Biochemist: The target is a polyhydroxyalkanoic acid synthase from Myxococcota, possibly just one domain: MGLKHEIHHGLEPDLAKKAIDKAMEAYSARFADYNPRFEWKSDSRGELGFKAKGVTVDGSIEIVGSKILVDLDVPFLLRVFKGKAMDVIDREVKKWVEKARNGEI

The starting binder is a nanobody, numbered sequentially: EVQLVESGGGLVQAGGSLRLSCAASGSTARTVIMRWYRQAPGKQRELVASIDDGGTTTYVDSVKGRFTISRDNAENTLYLQMNSLKPEDTAVYYCWDLKQGRTVQGYWGQGTQVTVSS

In silico complex, binder last:
């Protein structure tokens, strides 16, 4: 069982998706050395991942109603890293959701 | 597949100049951020300069005033003009390109060696 976070967004679906795109840009820029990736798999669900110490971490981010659900599946070998990775993703998503609410995207 | 090819590295005397280029190919996805990084022997790779799609630039303090990052969007090419080079600038220089489309992903070049002799 990995880390799971729920983030309230209160946005229209298209705007929530734009906020996630911006958050994933920021996360990817911050984690450049870890080969970060993100890809939308449907209109509401995307898959993300990065590689640390040769081991891949996978996760997902999904728009469900007024919530954004973030799920990271962090291998035991990287357990000291998992809180930090989730904190970065959570902070960037919250930041861009707030920017979207304020009309800044 | 996205490929990044650096060029312009080489051996140069202290005080000299070099211009690095990085040509990106293999994708029509929008470039969000492009960056130069460098890695000296025995050290961690460090950010040198960054430019976003709005043209906003940032630099590590040790290169401010000496290095200039720029990009040619029509040619999908990133540049680093390096002036007043110092031996401490000796490193392998890597370009990095963050692309956004259906996928958000950063891509690394293979690097070009810059050696500054005293």

Where does it sit?

Structural biologist: Across a target helix carrying E25 and A29, the following loop, and a strand around F38. The binder's R30 and R45 form salt bridges with target E25 and D33, while CDR3 packs against the helix and pairs with the strand. None of these binders has been made or assayed, so structures and outcomes alike are predictions.

Biochemist: Binder G106, in CDR3, only grazes target P36. Is G106→M predicted to bind more strongly?

Structural biologist: No, it appears to bind far more weakly, with no reliable pose. There may be no room for methionine.

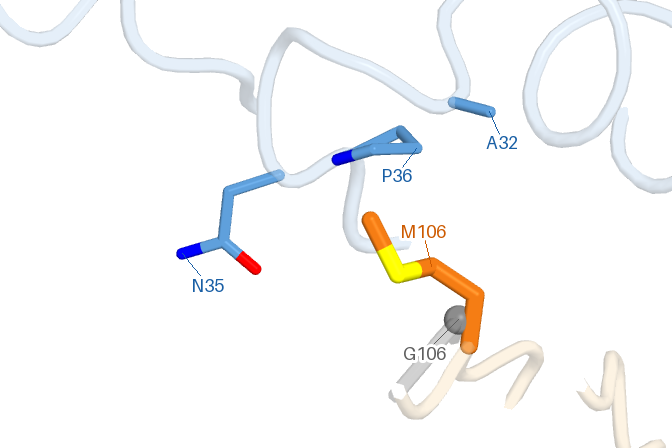
G106→M near target A32, N35 and P36, with the old side chain gray, the new orange and target residues blue. Only one of the repeated predictions is pictured each time, with dashes for its possible hydrogen bonds; a bond that most other predictions lack is treated as absent in the text.

Biochemist: Does G106→D, at that same glancing contact, favour or disfavour binding?

Structural biologist: It strongly disfavours predicted binding, again without a dependable pose. A greasy and a charged side chain both fare badly, suggesting a need for glycine's small size or backbone freedom.

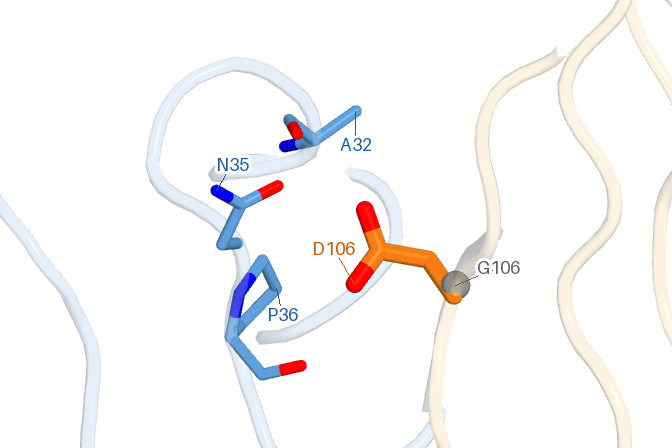
G106→D overlaid on the incumbent's pose, near target A32, N35 and P36.

Biochemist: Binder R35, in CDR1, hydrogen-bonds to the backbone of target A29 and packs against it. W96, in CDR3, covers target A29 and A32. Up, down or flat for R35→Y + W96→Y?

Structural biologist: Far down in the prediction, with no settled placement. Tyrosine has neither arginine's flexible reach nor tryptophan's breadth, but either substitution could be responsible.

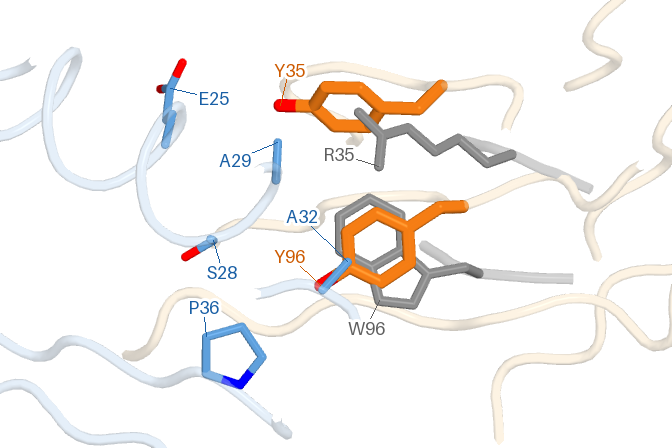
R35→Y + W96→Y with target E25, S28, A29, A32 and P36.

Biochemist: T103, in CDR3, brushes target F38 and E39. Is the interaction likely to be reinforced by T103→R?

Structural biologist: Yes, likely reinforced. Arginine lies against E39 and forms a salt bridge with it, so length and complementary charge probably both help. This becomes the incumbent.

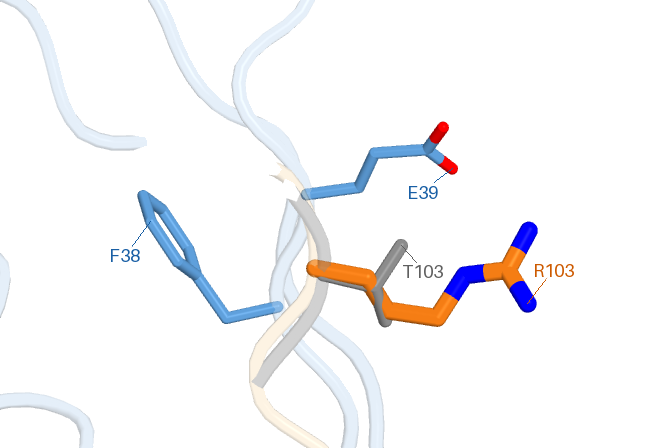
T103→R beside target F38 and E39.

Biochemist: Back to G106, by target P36. Is G106→S worse at binding than the incumbent?

Structural biologist: Yes, predicted worse. Serine only skims target A32, N35 and P36, while binder R102 loses its backbone hydrogen bond to target W40 and binder V104 leaves target M24. Even a small side chain seems to displace CDR3.

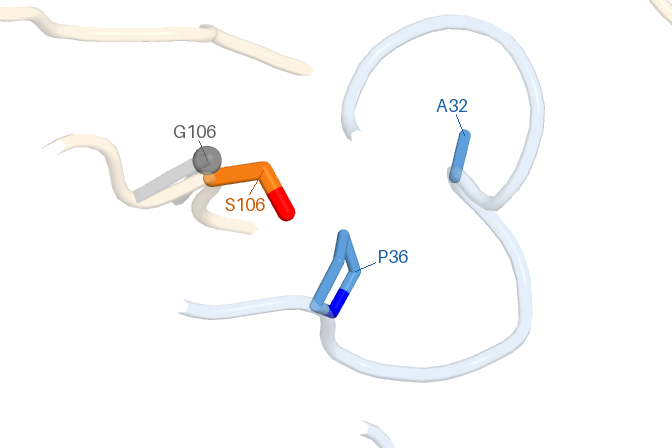
G106→S beside target A32 and P36.

Biochemist: Binder M34, in CDR1, has no lasting target contact. Is M34→S + G106→S predicted to bind more strongly?

Structural biologist: No, it appears weaker. S34 makes no stable contact either, and S106 skims the same loop residues. G106→S loses ground alone, so this says little about position 34.

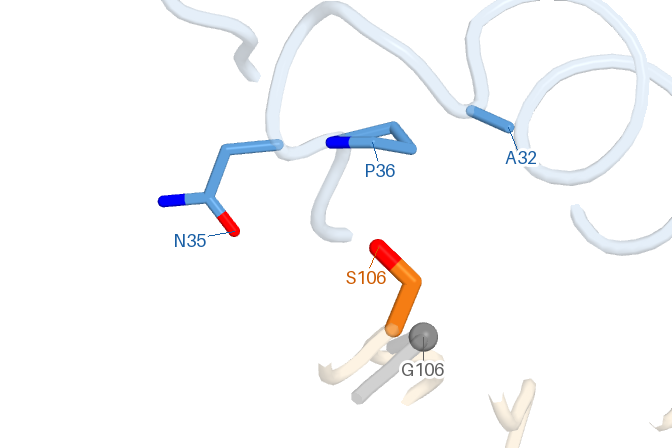
G106→S in the double variant, beside target A32, N35 and P36.

Biochemist: Does W96→L, replacing the ring over target A29 and A32, favour or disfavour binding?

Structural biologist: It heavily disfavours predicted binding, and the pose becomes uncertain. Alanines offer a shallow surface, which leucine probably covers less well than a broad ring.

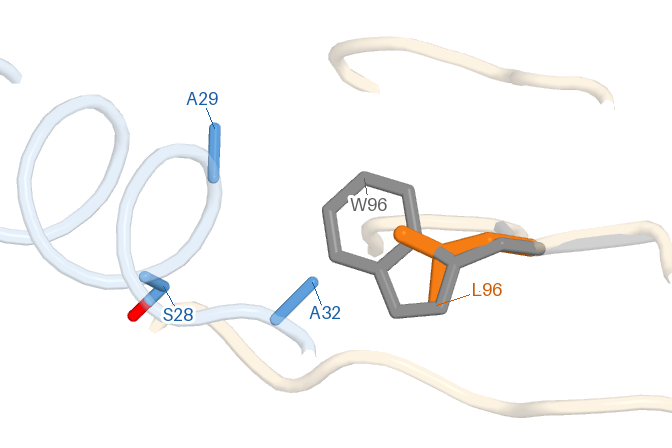
W96→L overlaid on the incumbent's pose, near target S28, A29 and A32.

Biochemist: L98, in CDR3, rests against target E25. Up, down or flat for L98→N?

Structural biologist: Sharply down, as modelled. The binder adopts another pose, where asparagine has no consistent target contact. Leucine's nonpolar packing against the helix may help hold the original arrangement.

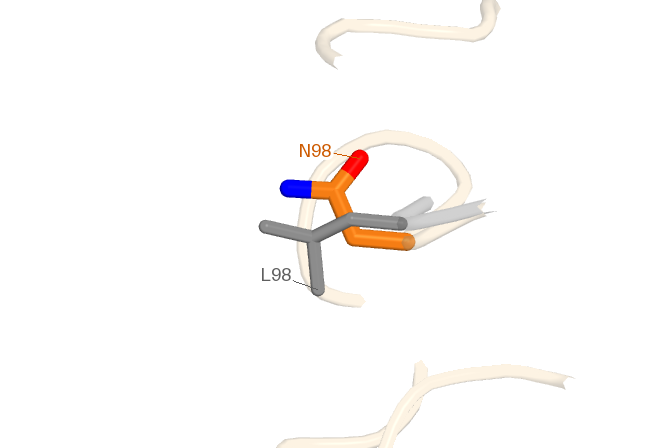
Close-up of L98→N, with the two binders superimposed.

Biochemist: R102, in CDR3, now packs against target E39, forms a salt bridge with it, and pairs its backbone with target W40. Is the interaction likely to be reinforced by R102→S?

Structural biologist: No, likely badly undermined, with no trustworthy pose. Serine could still supply the backbone bond, so the missing charge and reach are the likelier causes.

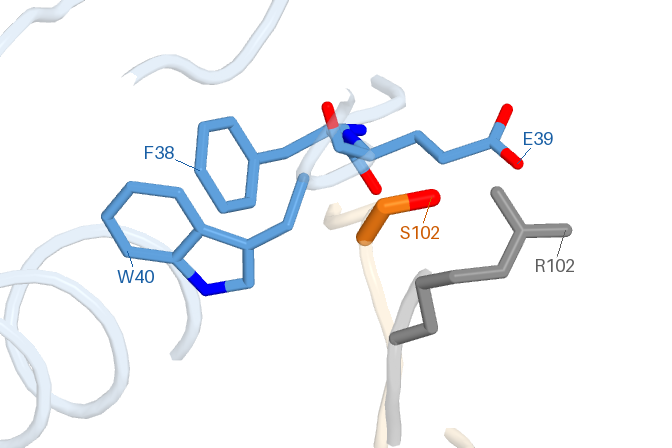
R102→S overlaid on the incumbent's pose, near target F38, E39 and W40.

Biochemist: Binder R103 has its salt bridge to target E39. Neighbouring V104 packs against target M24, E25 and F38, pairing backbones with F38. Is R103→Y + V104→I worse at binding than the incumbent?

Structural biologist: No, it's predicted to be better, and takes over. Tyrosine lies across target R37 and E39 and hydrogen-bonds to R37. Isoleucine keeps valine's contacts and adds target D21. Broader packing may outweigh losing that salt bridge and the hydrogen bonds from binder R102 and W108 to the backbones of target W40 and A32. Neither substitution can be credited alone.

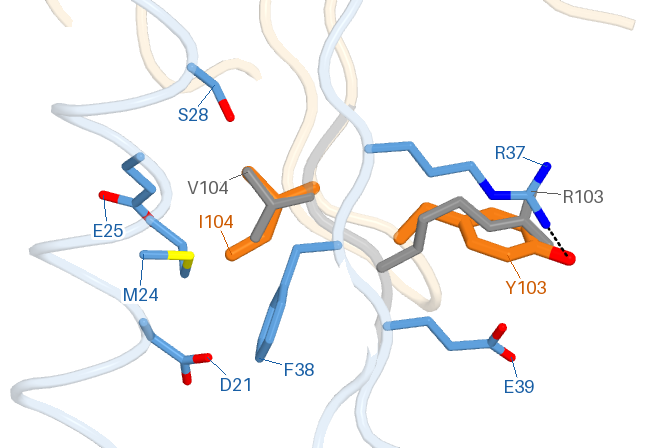
R103→Y + V104→I with target D21, M24, E25, S28, R37, F38 and E39.

Biochemist: W96 still covers target A29 and A32. Is W96→F predicted to bind more strongly?

Structural biologist: No, it appears weaker. Phenylalanine reaches only A32. Binder L98 shifts from target E25 to A29, while binder I104 and Q105 lose target D21 and R37, respectively. The smaller ring seems to unsettle packing along CDR3.

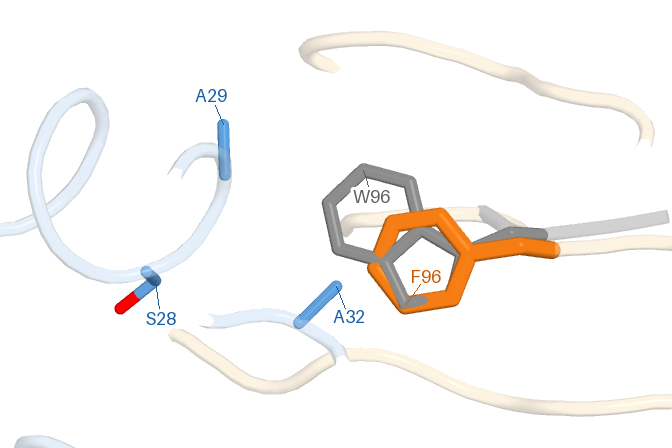
W96→F beside target S28, A29 and A32.

Biochemist: Binder R35 holds the backbone of target A29, and binder Y103 hydrogen-bonds to target R37. Does R35→L + Y103→F favour or disfavour binding?

Structural biologist: It strongly disfavours predicted binding, leaving no convincing pose. Both substitutions remove a hydrogen-bonding group, and I can't separate their costs.

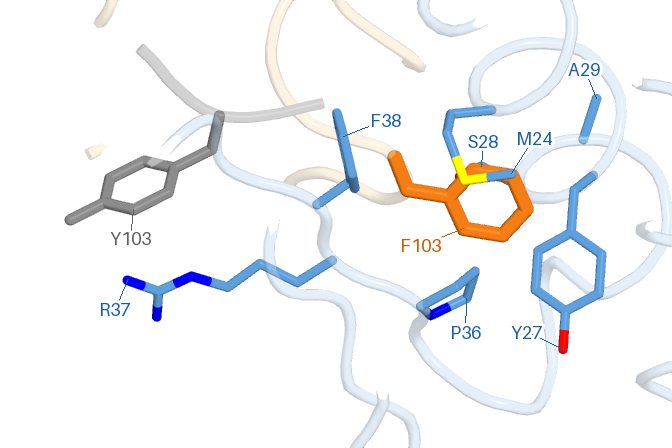
Y103→F in the double variant, overlaid on the incumbent's pose, with target residues including P36, R37 and F38.

Biochemist: Up, down or flat for W96→V, again over target A29 and A32?

Structural biologist: Far down, with no reliable placement predicted. As with leucine, being hydrophobic apparently isn't enough without a large, flat face.

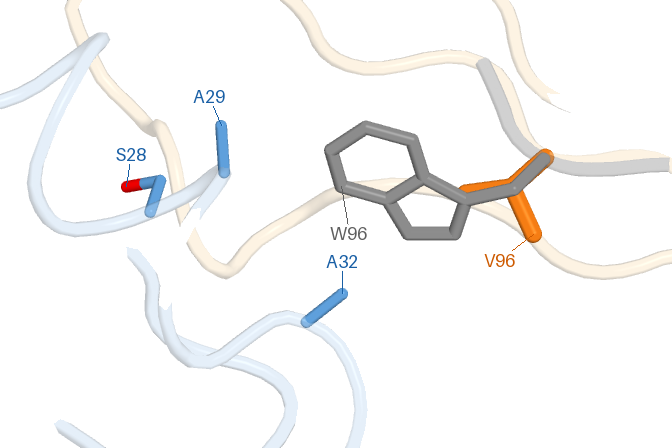
W96→V overlaid on the incumbent's pose, near target S28, A29 and A32.

Biochemist: In CDR1, V32 packs against target E25 and I33 just brushes target A29. Is the interaction likely to be reinforced by V32→M + I33→Y?

Structural biologist: No, likely severely undermined, and no clear pose emerges. The extra bulk might crowd the helix or distort CDR1, but the contacts don't settle it.

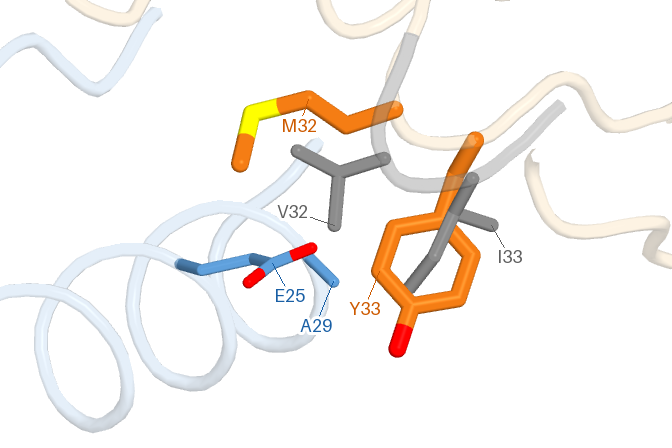
V32→M + I33→Y near target E25 and A29.

Biochemist: Binder W96 sits over the two alanines, and R102 forms a salt bridge with target E39. Is W96→F + R102→K worse at binding than the incumbent?

Structural biologist: Yes, predicted worse. The packing shifts seen with W96→F alone recur, and lysine only grazes target F38 and E39. Keeping the charge doesn't keep the salt bridge here, though W96→F could explain the decline by itself.

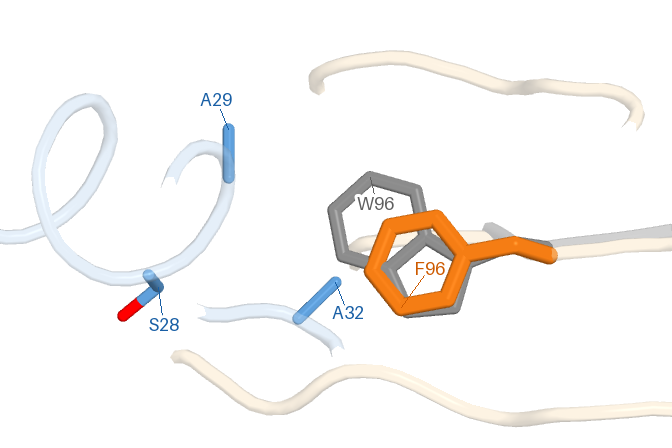
W96→F in the double variant, beside target S28, A29 and A32.

Biochemist: Binder Y103 spans target R37 and E39, hydrogen-bonding to R37. Is Y103→W predicted to bind more strongly?

Structural biologist: No, it appears weaker. Tryptophan keeps E39 but loses R37. Binder L98 gains target A29, but binder Q100 and I104 lose their packing on target E25 and D21. Tyrosine's shape and hydroxyl probably suit this strand better.

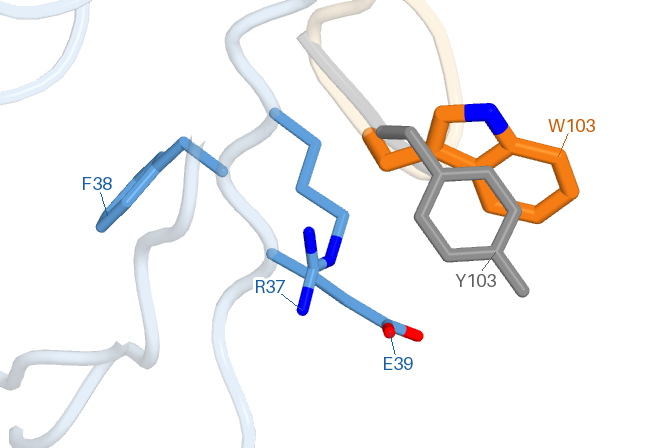
Y103→W beside target R37, F38 and E39.

Biochemist: Q100, in CDR3, leans on target E25. Does Q100→N favour or disfavour binding?

Structural biologist: It favours predicted binding and becomes the incumbent. Asparagine hydrogen-bonds to both target D21 and E25, a helical turn apart, so the shorter amide seems better placed between them. Binder L98 picks up target A29, while I104 gives up D21.

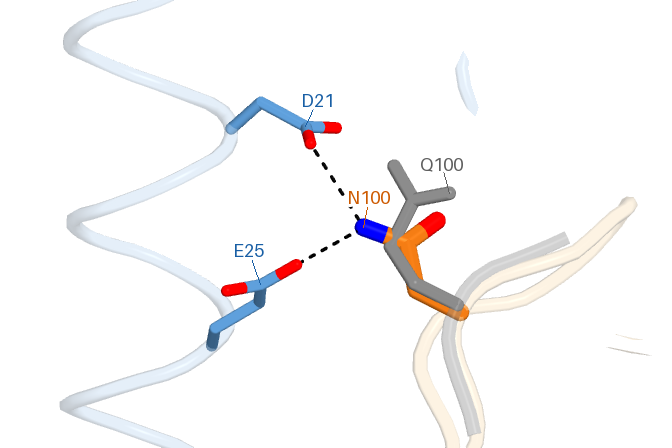
Q100→N beside target D21 and E25.

Biochemist: Binder I104 packs against target M24, E25 and F38, pairing backbones with F38. Up, down or flat for I104→Y?

Structural biologist: Far down in the prediction. Tyrosine keeps the backbone pairing and hydrogen-bonds to target D21, and binder W108 gains target D33. But the M24 contact goes, as do binder R30's salt bridge to target E25 and binder L98's packing on E25 and A29. The ring probably pushes the binder off the helix.

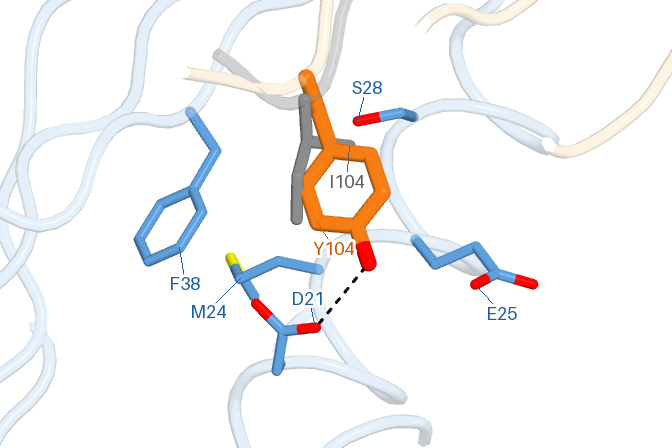
I104→Y among target D21, M24, E25, S28 and F38.

Biochemist: Which design comes out best overall?

Structural biologist: The one carrying Q100→N + T103→Y + V104→I, predicted to bind far better than the start, with a confidently modelled interface: EVQLVESGGGLVQAGGSLRLSCAASGSTARTVIMRWYRQAPGKQRELVASIDDGGTTTYVDSVKGRFTISRDNAENTLYLQMNSLKPEDTAVYYCWDLKNGRYIQGYWGQGTQVTVSS

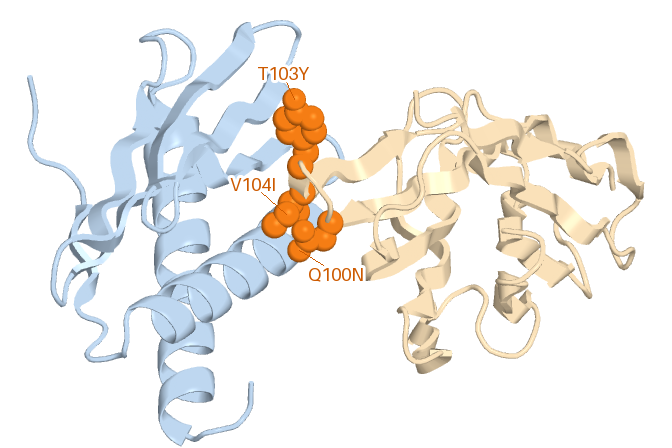
The final complex, target pale blue and binder pale orange, with side chains that differ from the start as orange spheres.

Biochemist: So what does this target want from a binder?

Structural biologist: Along the helix, the predictions favour a broad tryptophan at binder position 96 over target A29 and A32, a nonpolar leucine at 98, and a short amide at 100 bridging target D21 and E25. Along the strand, they favour arginine at 102 for target E39, tyrosine at 103 across target R37 and E39, and a compact, branched residue at 104 against target M24 and F38. Binder R30, R35 and R45 keep polar contacts with target E25, A29 and D33, though none is changed alone.

They favour keeping glycine at 106, and argue against shrinking 96 or 102, making 98 polar, putting tryptophan at 103 or tyrosine at 104, or enlarging 32 and 33 together.